# Designing an antibody against DNA polymerase III subunit psi

A helix-borne tryptophan stands out among the many charged residues of this site on bacterial DNA polymerase III subunit psi. The binder is an antibody Fv.

Target sequence: MLTPEIKTNLILKEIGIKRYSLRTNSDQSLQKKLHLYQKGNILALLENPFRDFNDQYKDLLRAIISSTNLDKGKEINKTITYCSNNELVEEIKDFEKLKLIIFFGKNSFEYNLDCPFIKAPSLNNLANDKNLKKNLWLDIKQNLKID

Starting design: VH: EVQLVQSGAEVKKPGASVKVSCKASGYLDFFYSFYWVRQAPGQGLEWIGEIKGVIEAANFNEKFKSRATLTVDTSTSTAYLELSSLRSEDTAVYYCARNNYLSYWGQGTLVTVSS VL: DIQMTQSPSSLSASVGDRVTITCKASQNVDDDLAWFQQKPGKAPKGLIYSASSLQSGVPSRFSGSGSGTDFTLTISSLQPEDFATYYCQQYYELPGTFGQGTKVEIK

Predicted starting complex, target first:
């Protein structure tokens, strides 16, 4: 059963109209940035752009994604701005073939996503704590149903 | 700082086995795979195998599958390549490397197989 | 296994020359291709990953291009320290096969 909101979004998507919520109804003081990094079927949500990472954090992020065996494909980097969880969810839905989403860092949002979603420590904390790495791997296994 | 330190050179007779170690230090200590590559004298690079640290599962070039064993000791961040039934054509420098595009390399271990 | 064929197998060049080395895969590898430099008696050194991304600390005179099956390493102005053997490697699927190498020598 489709709600009116879902019905409206489906219609707008079908006729190719992009959202036009620019500045007419926005609360500019609440806008947030999020940096998206996709490799293959894995989407990482980052507090800083991937290109700004030092080698340690780039290596760690790529190793985490590679550990899934779902990293076949091109790298995609995108920075988005959003005000609400709904806006963020809509931006994520535009990414194709996702099998896992991992948010690295502080996360206070509740997400209703069709794709498995993991809340992970920051890359800095992960790099310095082997137990946090082990816990993240357990979460990855569970969400991807790896034995 | 990332470092890969391999065990020293070895001289073996045909039919013997060799076990080469590779100790990793720095931030490459959990999610990373170990890769093994060899180079015979005057020859190119030859991919031997991979072991994924988190699942301890190995994948081999078919050429080595029956004779090679890859293991990892995650407590010491040390990987091992064991190659059995050695032949003179196994004389080579054996390298370990980290990540799938091989950004970090060990210094190499010369294995000489001669009668 | 994916076969990687480099051209040429060797070349002679002078300091300051533009050098181009090609690598051809027997099937599509997307952009999962790396380039390495190796000097005699030394371990290989990574130069380029993802076909065109420069490794940290690698001089900007090195560049990579290509996607799919055809790849190129370019040295825009050859320096004395660039005389070495160069290898390509695909890491799209296992085994991560190498090209046979290209030796770059001083003319």
């Amino acid at each position: 059963m489709l709600t009116p909101e879902i019905k409206t979004n489906l219609i707008l998507k079908e006729i190719g109209i992009k959202r036009y919520s620019l500045r007419t109804n926005s609360d500019q003081s609440l806008q947030k940035k999020l940096h998206l990094y996709q490799k293959g079927n894995i989407l990482a949500l980052l507090e800083n752009p991937f290109r700004d990472f030092n080698d340690q954090y780039k290596d760690l992020l790529r190793a985490i994604i590679s550990s899934t065996n779902l990293d076949k494909g091109k790298e995609i980097n995108k920075t988005i701005t959003y005000c609400s969880n709904n806006e963020l969810v809509e931006e994520i839905k535009d990414f194709e073939k996702l099998k896992l989403i991992i948010f690295f860092g502080k996360n206070s949002f509740e997400y209703n996503l069709d794709c498995p979603f993991i809340k992970a420590p920051s890359l800095n904390n992960l790099a310095n704590d082997k137990n946090l790495k082990k816990n993240l791997w357990l979460d990855i296994k569970q969400n991807l149903k790896i034995d | 700082e990332v470092q890969l330190v391999q065990s020293g050179a070895e001289v073996k007779k045909p039919g013997a086995s060799v076990k080469v170690s590779c100790k990793a230090s720095g931030y490459l200590d959990f999610f990373y795979s170990f890769y093994w590559v060899r180079q015979a004298p005057g020859q190119g690079l030859e991919w031997i195998g991979e072991i994924k640290g988190v699942i301890e599962a190995a994948n081999f070039n078919e050429k080595f599958k029956s004779r090679a064993t890859l293991t990892v000791d995650t407590s010491t961040s040390t990987a091992y390549l064991e190659l059995s039934s050695l032949r003179s054509e196994d004389t080579a420098v054996y390298y370990c490397a980290r990540n799938n595009y091989l950004s970090y390399w060990g210094q190499g271990t010369l294995v000489t197989v001669s009668s | 296994d994916i076969q990687m064929t480099q051209s040429p197998s060797s070349l002679s060049a002078s300091v300051g020359d533009r050098v181009t080395i090609t690598c051809k895969a027997s099937q599509n590898v997307d952009d999962d291709l790396a380039w390495f430099q190796q000097k005699p008696g030394k371990a290989p050194k990574g130069l380029i990953y993802s076909a065109s991304s420069l490794q940290s600390g690698v001089p900007s005179r090195f560049s990579g291009s290509g996607s799919g099956t055809d790849f190129t390493l370019t040295i825009s102005s050859l320096q004395p320290e660039d005389f070495a053997t160069y290898y390509c490697q695909q890491y799209y699927e296992l085994p991560g096969t190498f090209g046979q190498g290209t030796k770059v020598e001083i003319k």

Binder residues are marked VH or VL, and unmarked residues belong to the target. Numbering is sequential along each chain. All structures and outcomes are computed by a prediction model, with nothing measured in a lab. Each round is compared with the baseline, the best design so far.

## Round 1: VH V54→L

What does a slightly longer hydrophobic side chain do in CDR-H2?

Result: A predicted loss, so valine stays. Both residues rest against W137. Elsewhere, hydrogen bonds from VH T74 to K130 and VL S56 to D55 disappear while VH Y101 gains one to D59, suggesting that leucine disturbs the wider fit.

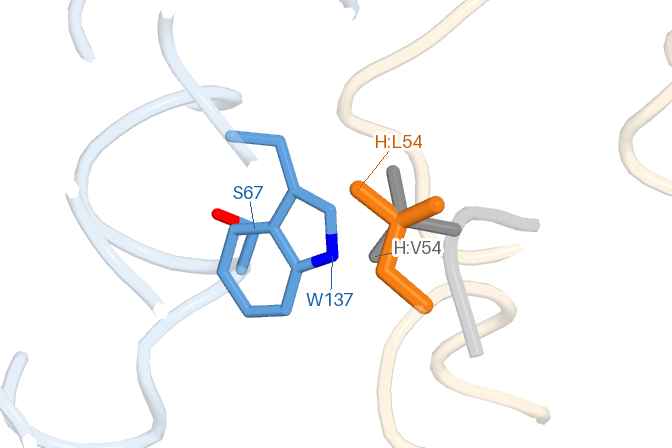
VH V54→L beside S67 and W137, with the old side chain gray, the new one orange and target residues blue. The close-ups each come from a single predicted structure, whose polar contacts are dashed; the text follows the consensus of the predictions, so the two can differ.

## Round 2: VH F31→L and VL Y49→V

What happens when two aromatics become aliphatic?

Result: The prediction is about level, and the baseline stands. VH F31 touches A63, I64, K133, L136 and W137, whereas leucine keeps only K133. VL V49 largely lets go of R62. New contacts, including VH D29 against K133, may compensate.

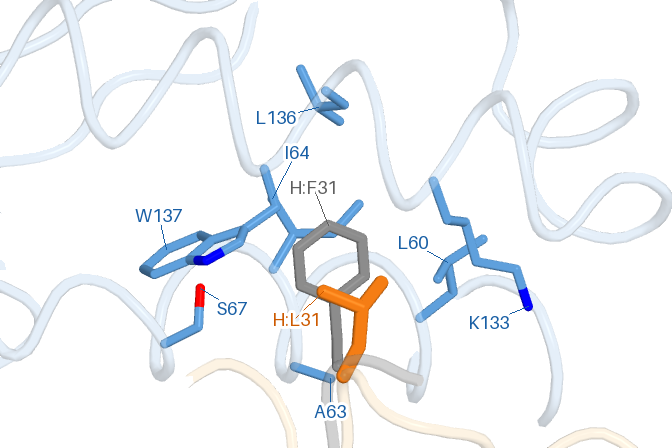
VH F31→L amid A63, I64, K133, L136 and W137.

## Round 3: VL D30→Y and VL E93→G

How does removing two acidic side chains play out?

Result: The pair comes out ahead in the prediction and becomes the baseline. VL Y30 lies against G73, which aspartate only grazed, while VL G93 gives up a marginal touch on K72. Hydrogen bonds form from VL D32 to the G73 backbone and from the VL Y91 backbone to K72. A closer fit to this target loop may explain the gain, though neither substitution is tested alone.

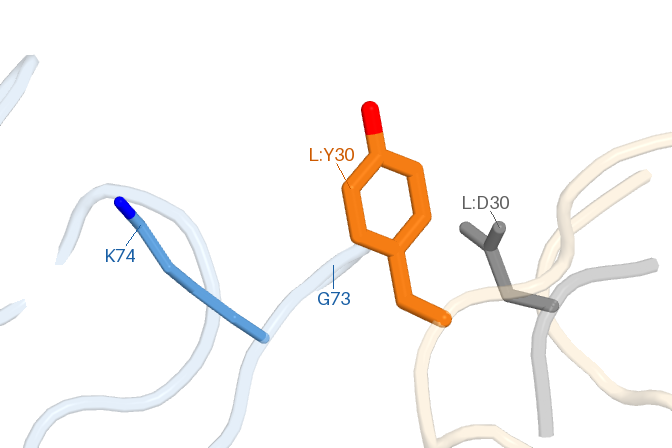
VL D30→Y beside G73 and K74.

## Round 4: VH N100→V

Does trading an amide for a hydrophobic group matter in CDR-H3?

Result: It is computed to be roughly neutral and is not kept. The hydrogen bond to D71 goes, and valine only brushes R62. A new bond from VH Y32 to the L60 backbone may offset this.

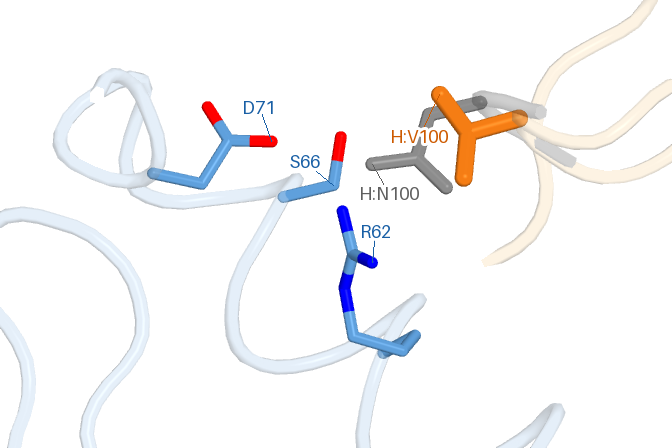
VH N100→V with R62, S66 and D71.

## Round 5: VH F30→L and VH V54→S

What follows from shrinking two hydrophobic residues?

Result: The pair is computed to be unfavorable and is dropped. VH F30 spans K133, K134 and W137, but leucine reaches only K134. VH S54 still meets W137 with a more polar side chain. Either substitution could leave the tryptophan less well covered.

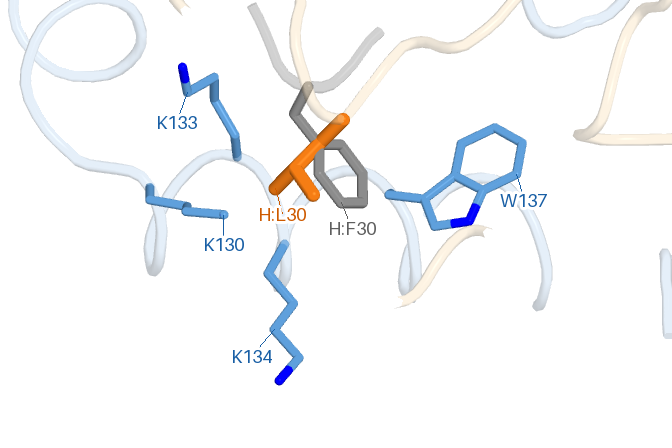
VH F30→L near K133, K134 and W137.

## Round 6: VL S50→A and VL Y92→N

How does the design fare without a serine hydroxyl and a tyrosine ring?

Result: It comes out behind in the prediction, leaving the baseline intact. Alanine cannot keep the side-chain hydrogen bond to E75, and asparagine scarcely reaches K72, where tyrosine rested. Both losses may contribute.

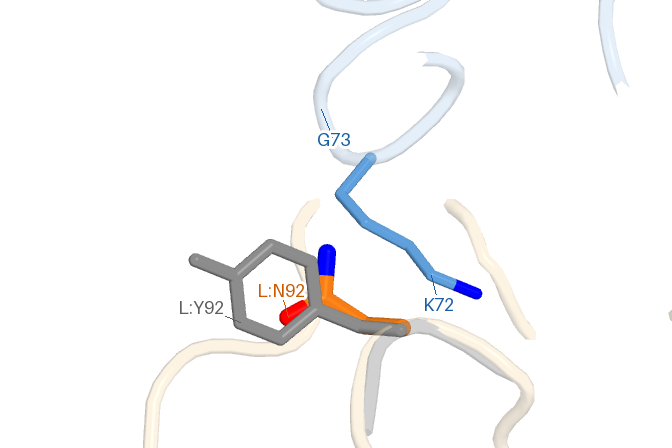
VL Y92→N beside K72 and G73.

## Round 7: VH Y32→D

What does a small acid do in place of this CDR-H1 ring?

Result: A predicted gain, carried forward. Tyrosine has no stable target contact, while aspartate settles against A63, and VH F31 loses a contact with S67. No salt bridge appears, so the benefit may come from fit more than charge.

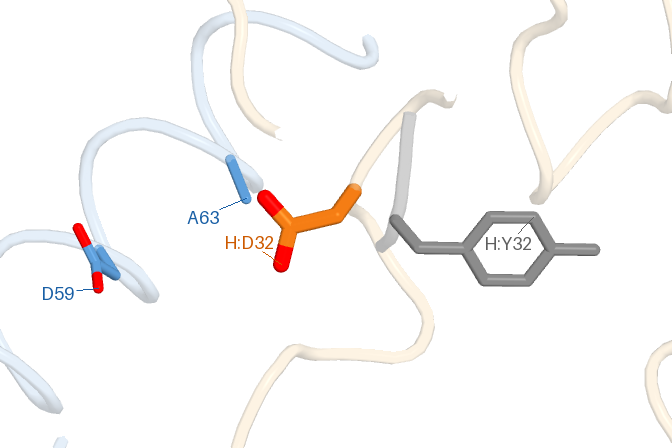
VH Y32→D near D59 and A63.

## Round 8: VH V54→M and VL Y49→N

How does a flexible hydrophobic residue fare alongside a new amide?

Result: The combination is computed to be unfavorable and is set aside. Methionine reaches S67 as well as W137, and VL N49 hydrogen-bonds to R62 where tyrosine leaned on it. These contacts do not readily explain the loss.

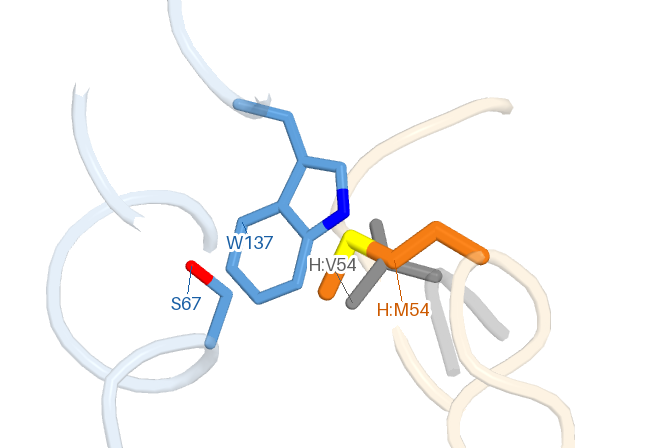
VH V54→M beside S67 and W137.

## Round 9: VH I55→N and VL Y91→V

What comes of a more polar CDR-H2 and a smaller CDR-L3 residue?

Result: The pair is computed to be favorable and joins the baseline. VH N55 gives up isoleucine's contact with W137. VL V91 keeps the hydrogen bond to K72, which uses the binder's backbone and needs no ring. VH V54 now meets S67, and VH N100 exchanges its D71 bond for contact with S66. This resettling may help, but the two substitutions' effects cannot be separated.

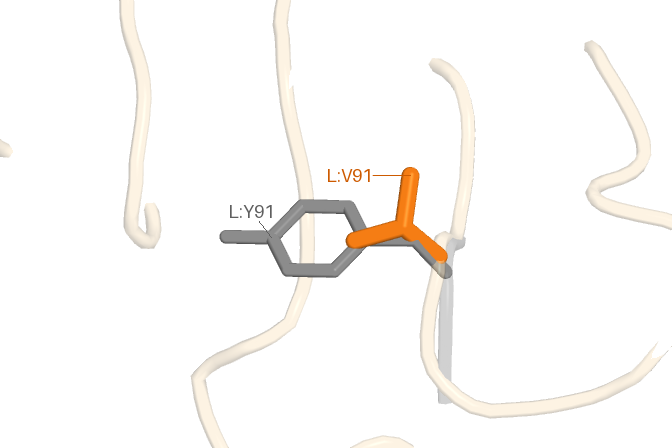
VL Y91→V, with no target residue near enough to draw.

## Round 10: VH V54→W and VL S56→T

What does added bulk at these positions bring?

Result: A predicted loss, so neither is retained. Tryptophan touches S67 and W137, as valine does, and threonine keeps the D55 hydrogen bond while adding packing. VH K52 loses its bond to the S66 backbone, perhaps because the large ring displaces CDR-H2.

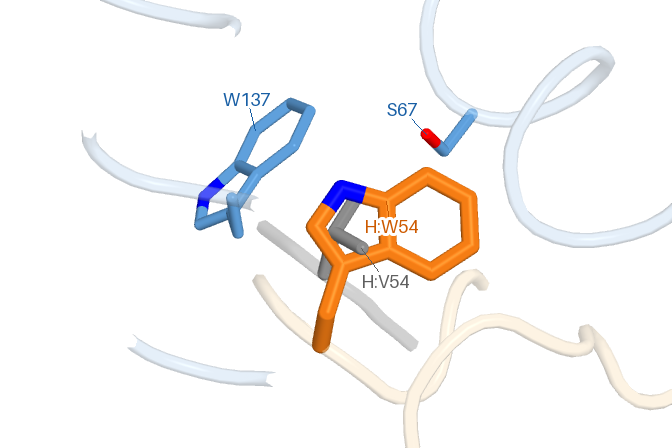
VH V54→W beside S67 and W137.

## Round 11: VH F30→P

How does CDR-H1 respond to proline?

Result: The design comes out behind in the prediction, and phenylalanine stays. Proline retains K133 and W137 but loses K134, and VH Y27 parts from Q56 and D59. As with leucine earlier, reduced reach may matter, and proline may also reshape the loop.

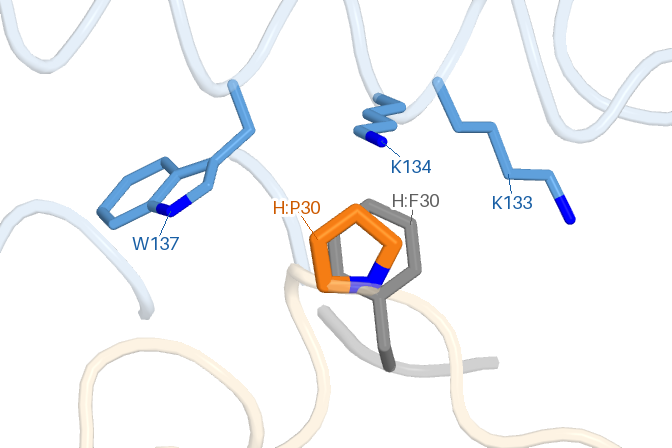
VH F30→P with K133, K134 and W137.

## Round 12: VH F31→D and VL S50→H

What happens when one chain gains an acid and the other a histidine?

Result: A large predicted loss, and the pair is discarded. Aspartate abandons the patch around A63, I64 and L136, only skimming S67 and W137. Histidine trades the E75 bond for contacts with K39 and R62. The binder shifts, bringing VH F30 onto I64 and L136 and detaching VH Y27 from Q56 and D59. The cost of burying a charge is a plausible cause, though histidine may share responsibility.

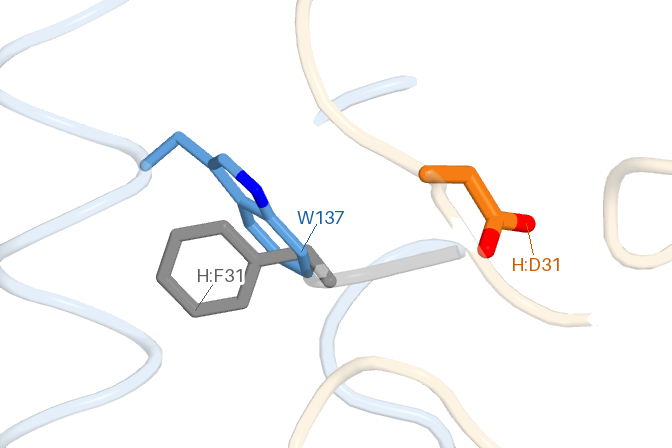
VH F31→D near W137, with the old binder overlaid on the new pose.

## Round 13: VH F31→Y and VH Y104→L

What is the effect of adding one tyrosine and removing another?

Result: It is computed to be unfavorable, and the baseline holds. VH Y31 keeps most of phenylalanine's contacts and hydrogen-bonds to the backbone of K133 and W137. However, VH L104 loses tyrosine's packing and hydrogen bond with D59, as does VH Y27. Losing these partners for D59 may outweigh the new bonds.

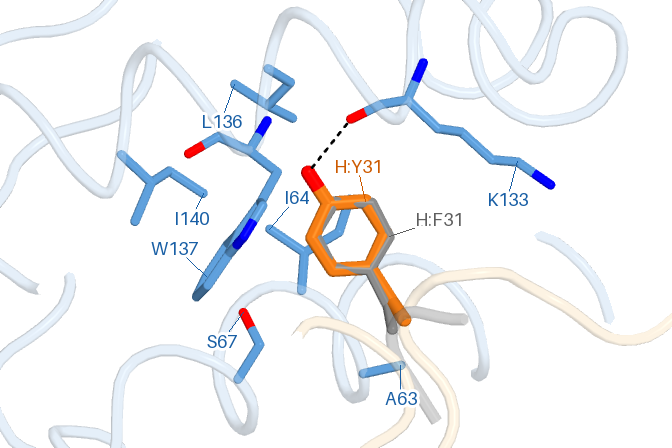
VH F31→Y amid A63, I64, S67, K133 and W137.

## Round 14: VL V29→I and VL S52→T

Do two conservative substitutions move the prediction?

Result: It is essentially unchanged, and neither is adopted. Neither position steadily touches the target before or after, which probably explains why.

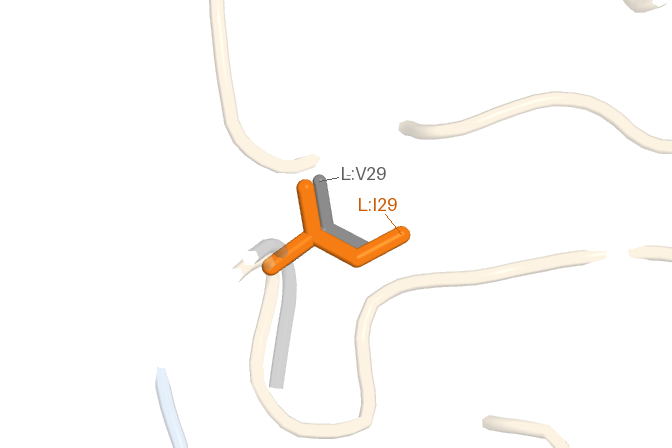
VL V29→I, with no target residue within drawing range.

## Round 15: VH D29→M and VL Y30→R

How does a more positive binder fare?

Result: It comes out behind in the prediction and is not kept. Methionine forfeits the salt bridge to K133, and arginine loses tyrosine's contacts with G73 and K74. Neither finds a stable partner, and arginine may be poorly suited to this lysine-bearing loop.

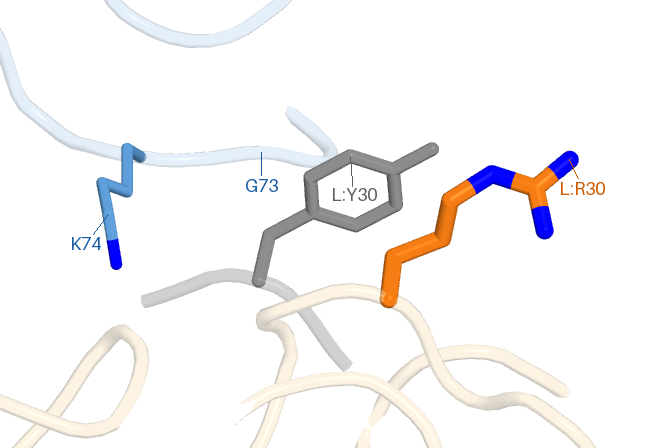
VL Y30→R beside G73 and K74.

## The final design

The best design is the baseline from round 9, which comes out far ahead of the start in the prediction. It carries VH Y32→D, VH I55→N, VL D30→Y, VL Y91→V and VL E93→G.

Final sequence: VH: EVQLVQSGAEVKKPGASVKVSCKASGYLDFFDSFYWVRQAPGQGLEWIGEIKGVNEAANFNEKFKSRATLTVDTSTSTAYLELSSLRSEDTAVYYCARNNYLSYWGQGTLVTVSS VL: DIQMTQSPSSLSASVGDRVTITCKASQNVYDDLAWFQQKPGKAPKGLIYSASSLQSGVPSRFSGSGSGTDFTLTISSLQPEDFATYYCQQVYGLPGTFGQGTKVEIK

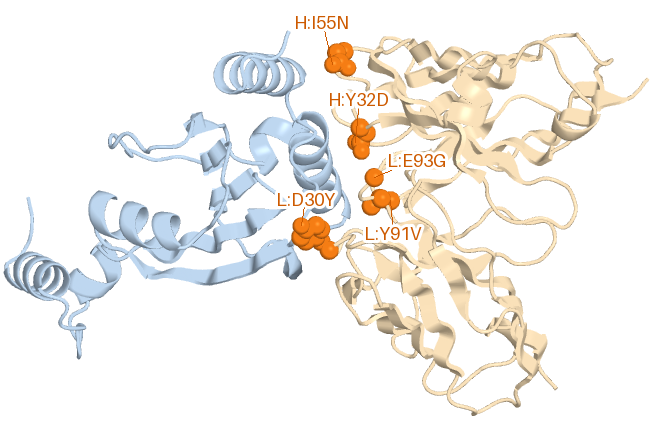
The final complex, with the target pale blue, the binder pale orange and side chains that differ from the start as orange spheres.

## What this target wants

Around W137, the predictions favor phenylalanines at VH 30 and VH 31 and valine at VH 54, with an acid at VH 29 facing K133. Leucine at VH 31 is tolerated in one pairing. Beside A63, aspartate is preferred to tyrosine at VH 32.

Along the polar part of the site, they favor VH Y27 and VH Y104 hydrogen-bonding to D59, and VL S50 to E75. The K72–K74 loop is matched by tyrosines at VL 30 and VL 92, supported by backbone hydrogen bonds.

The predictions argue against leucine at VH 54 and proline at VH 30. Less certainly, because the substitutions come in pairs, they also disfavor serine, methionine or tryptophan at VH 54, arginine at VL 30 and especially aspartate at VH 31 combined with histidine at VL 50.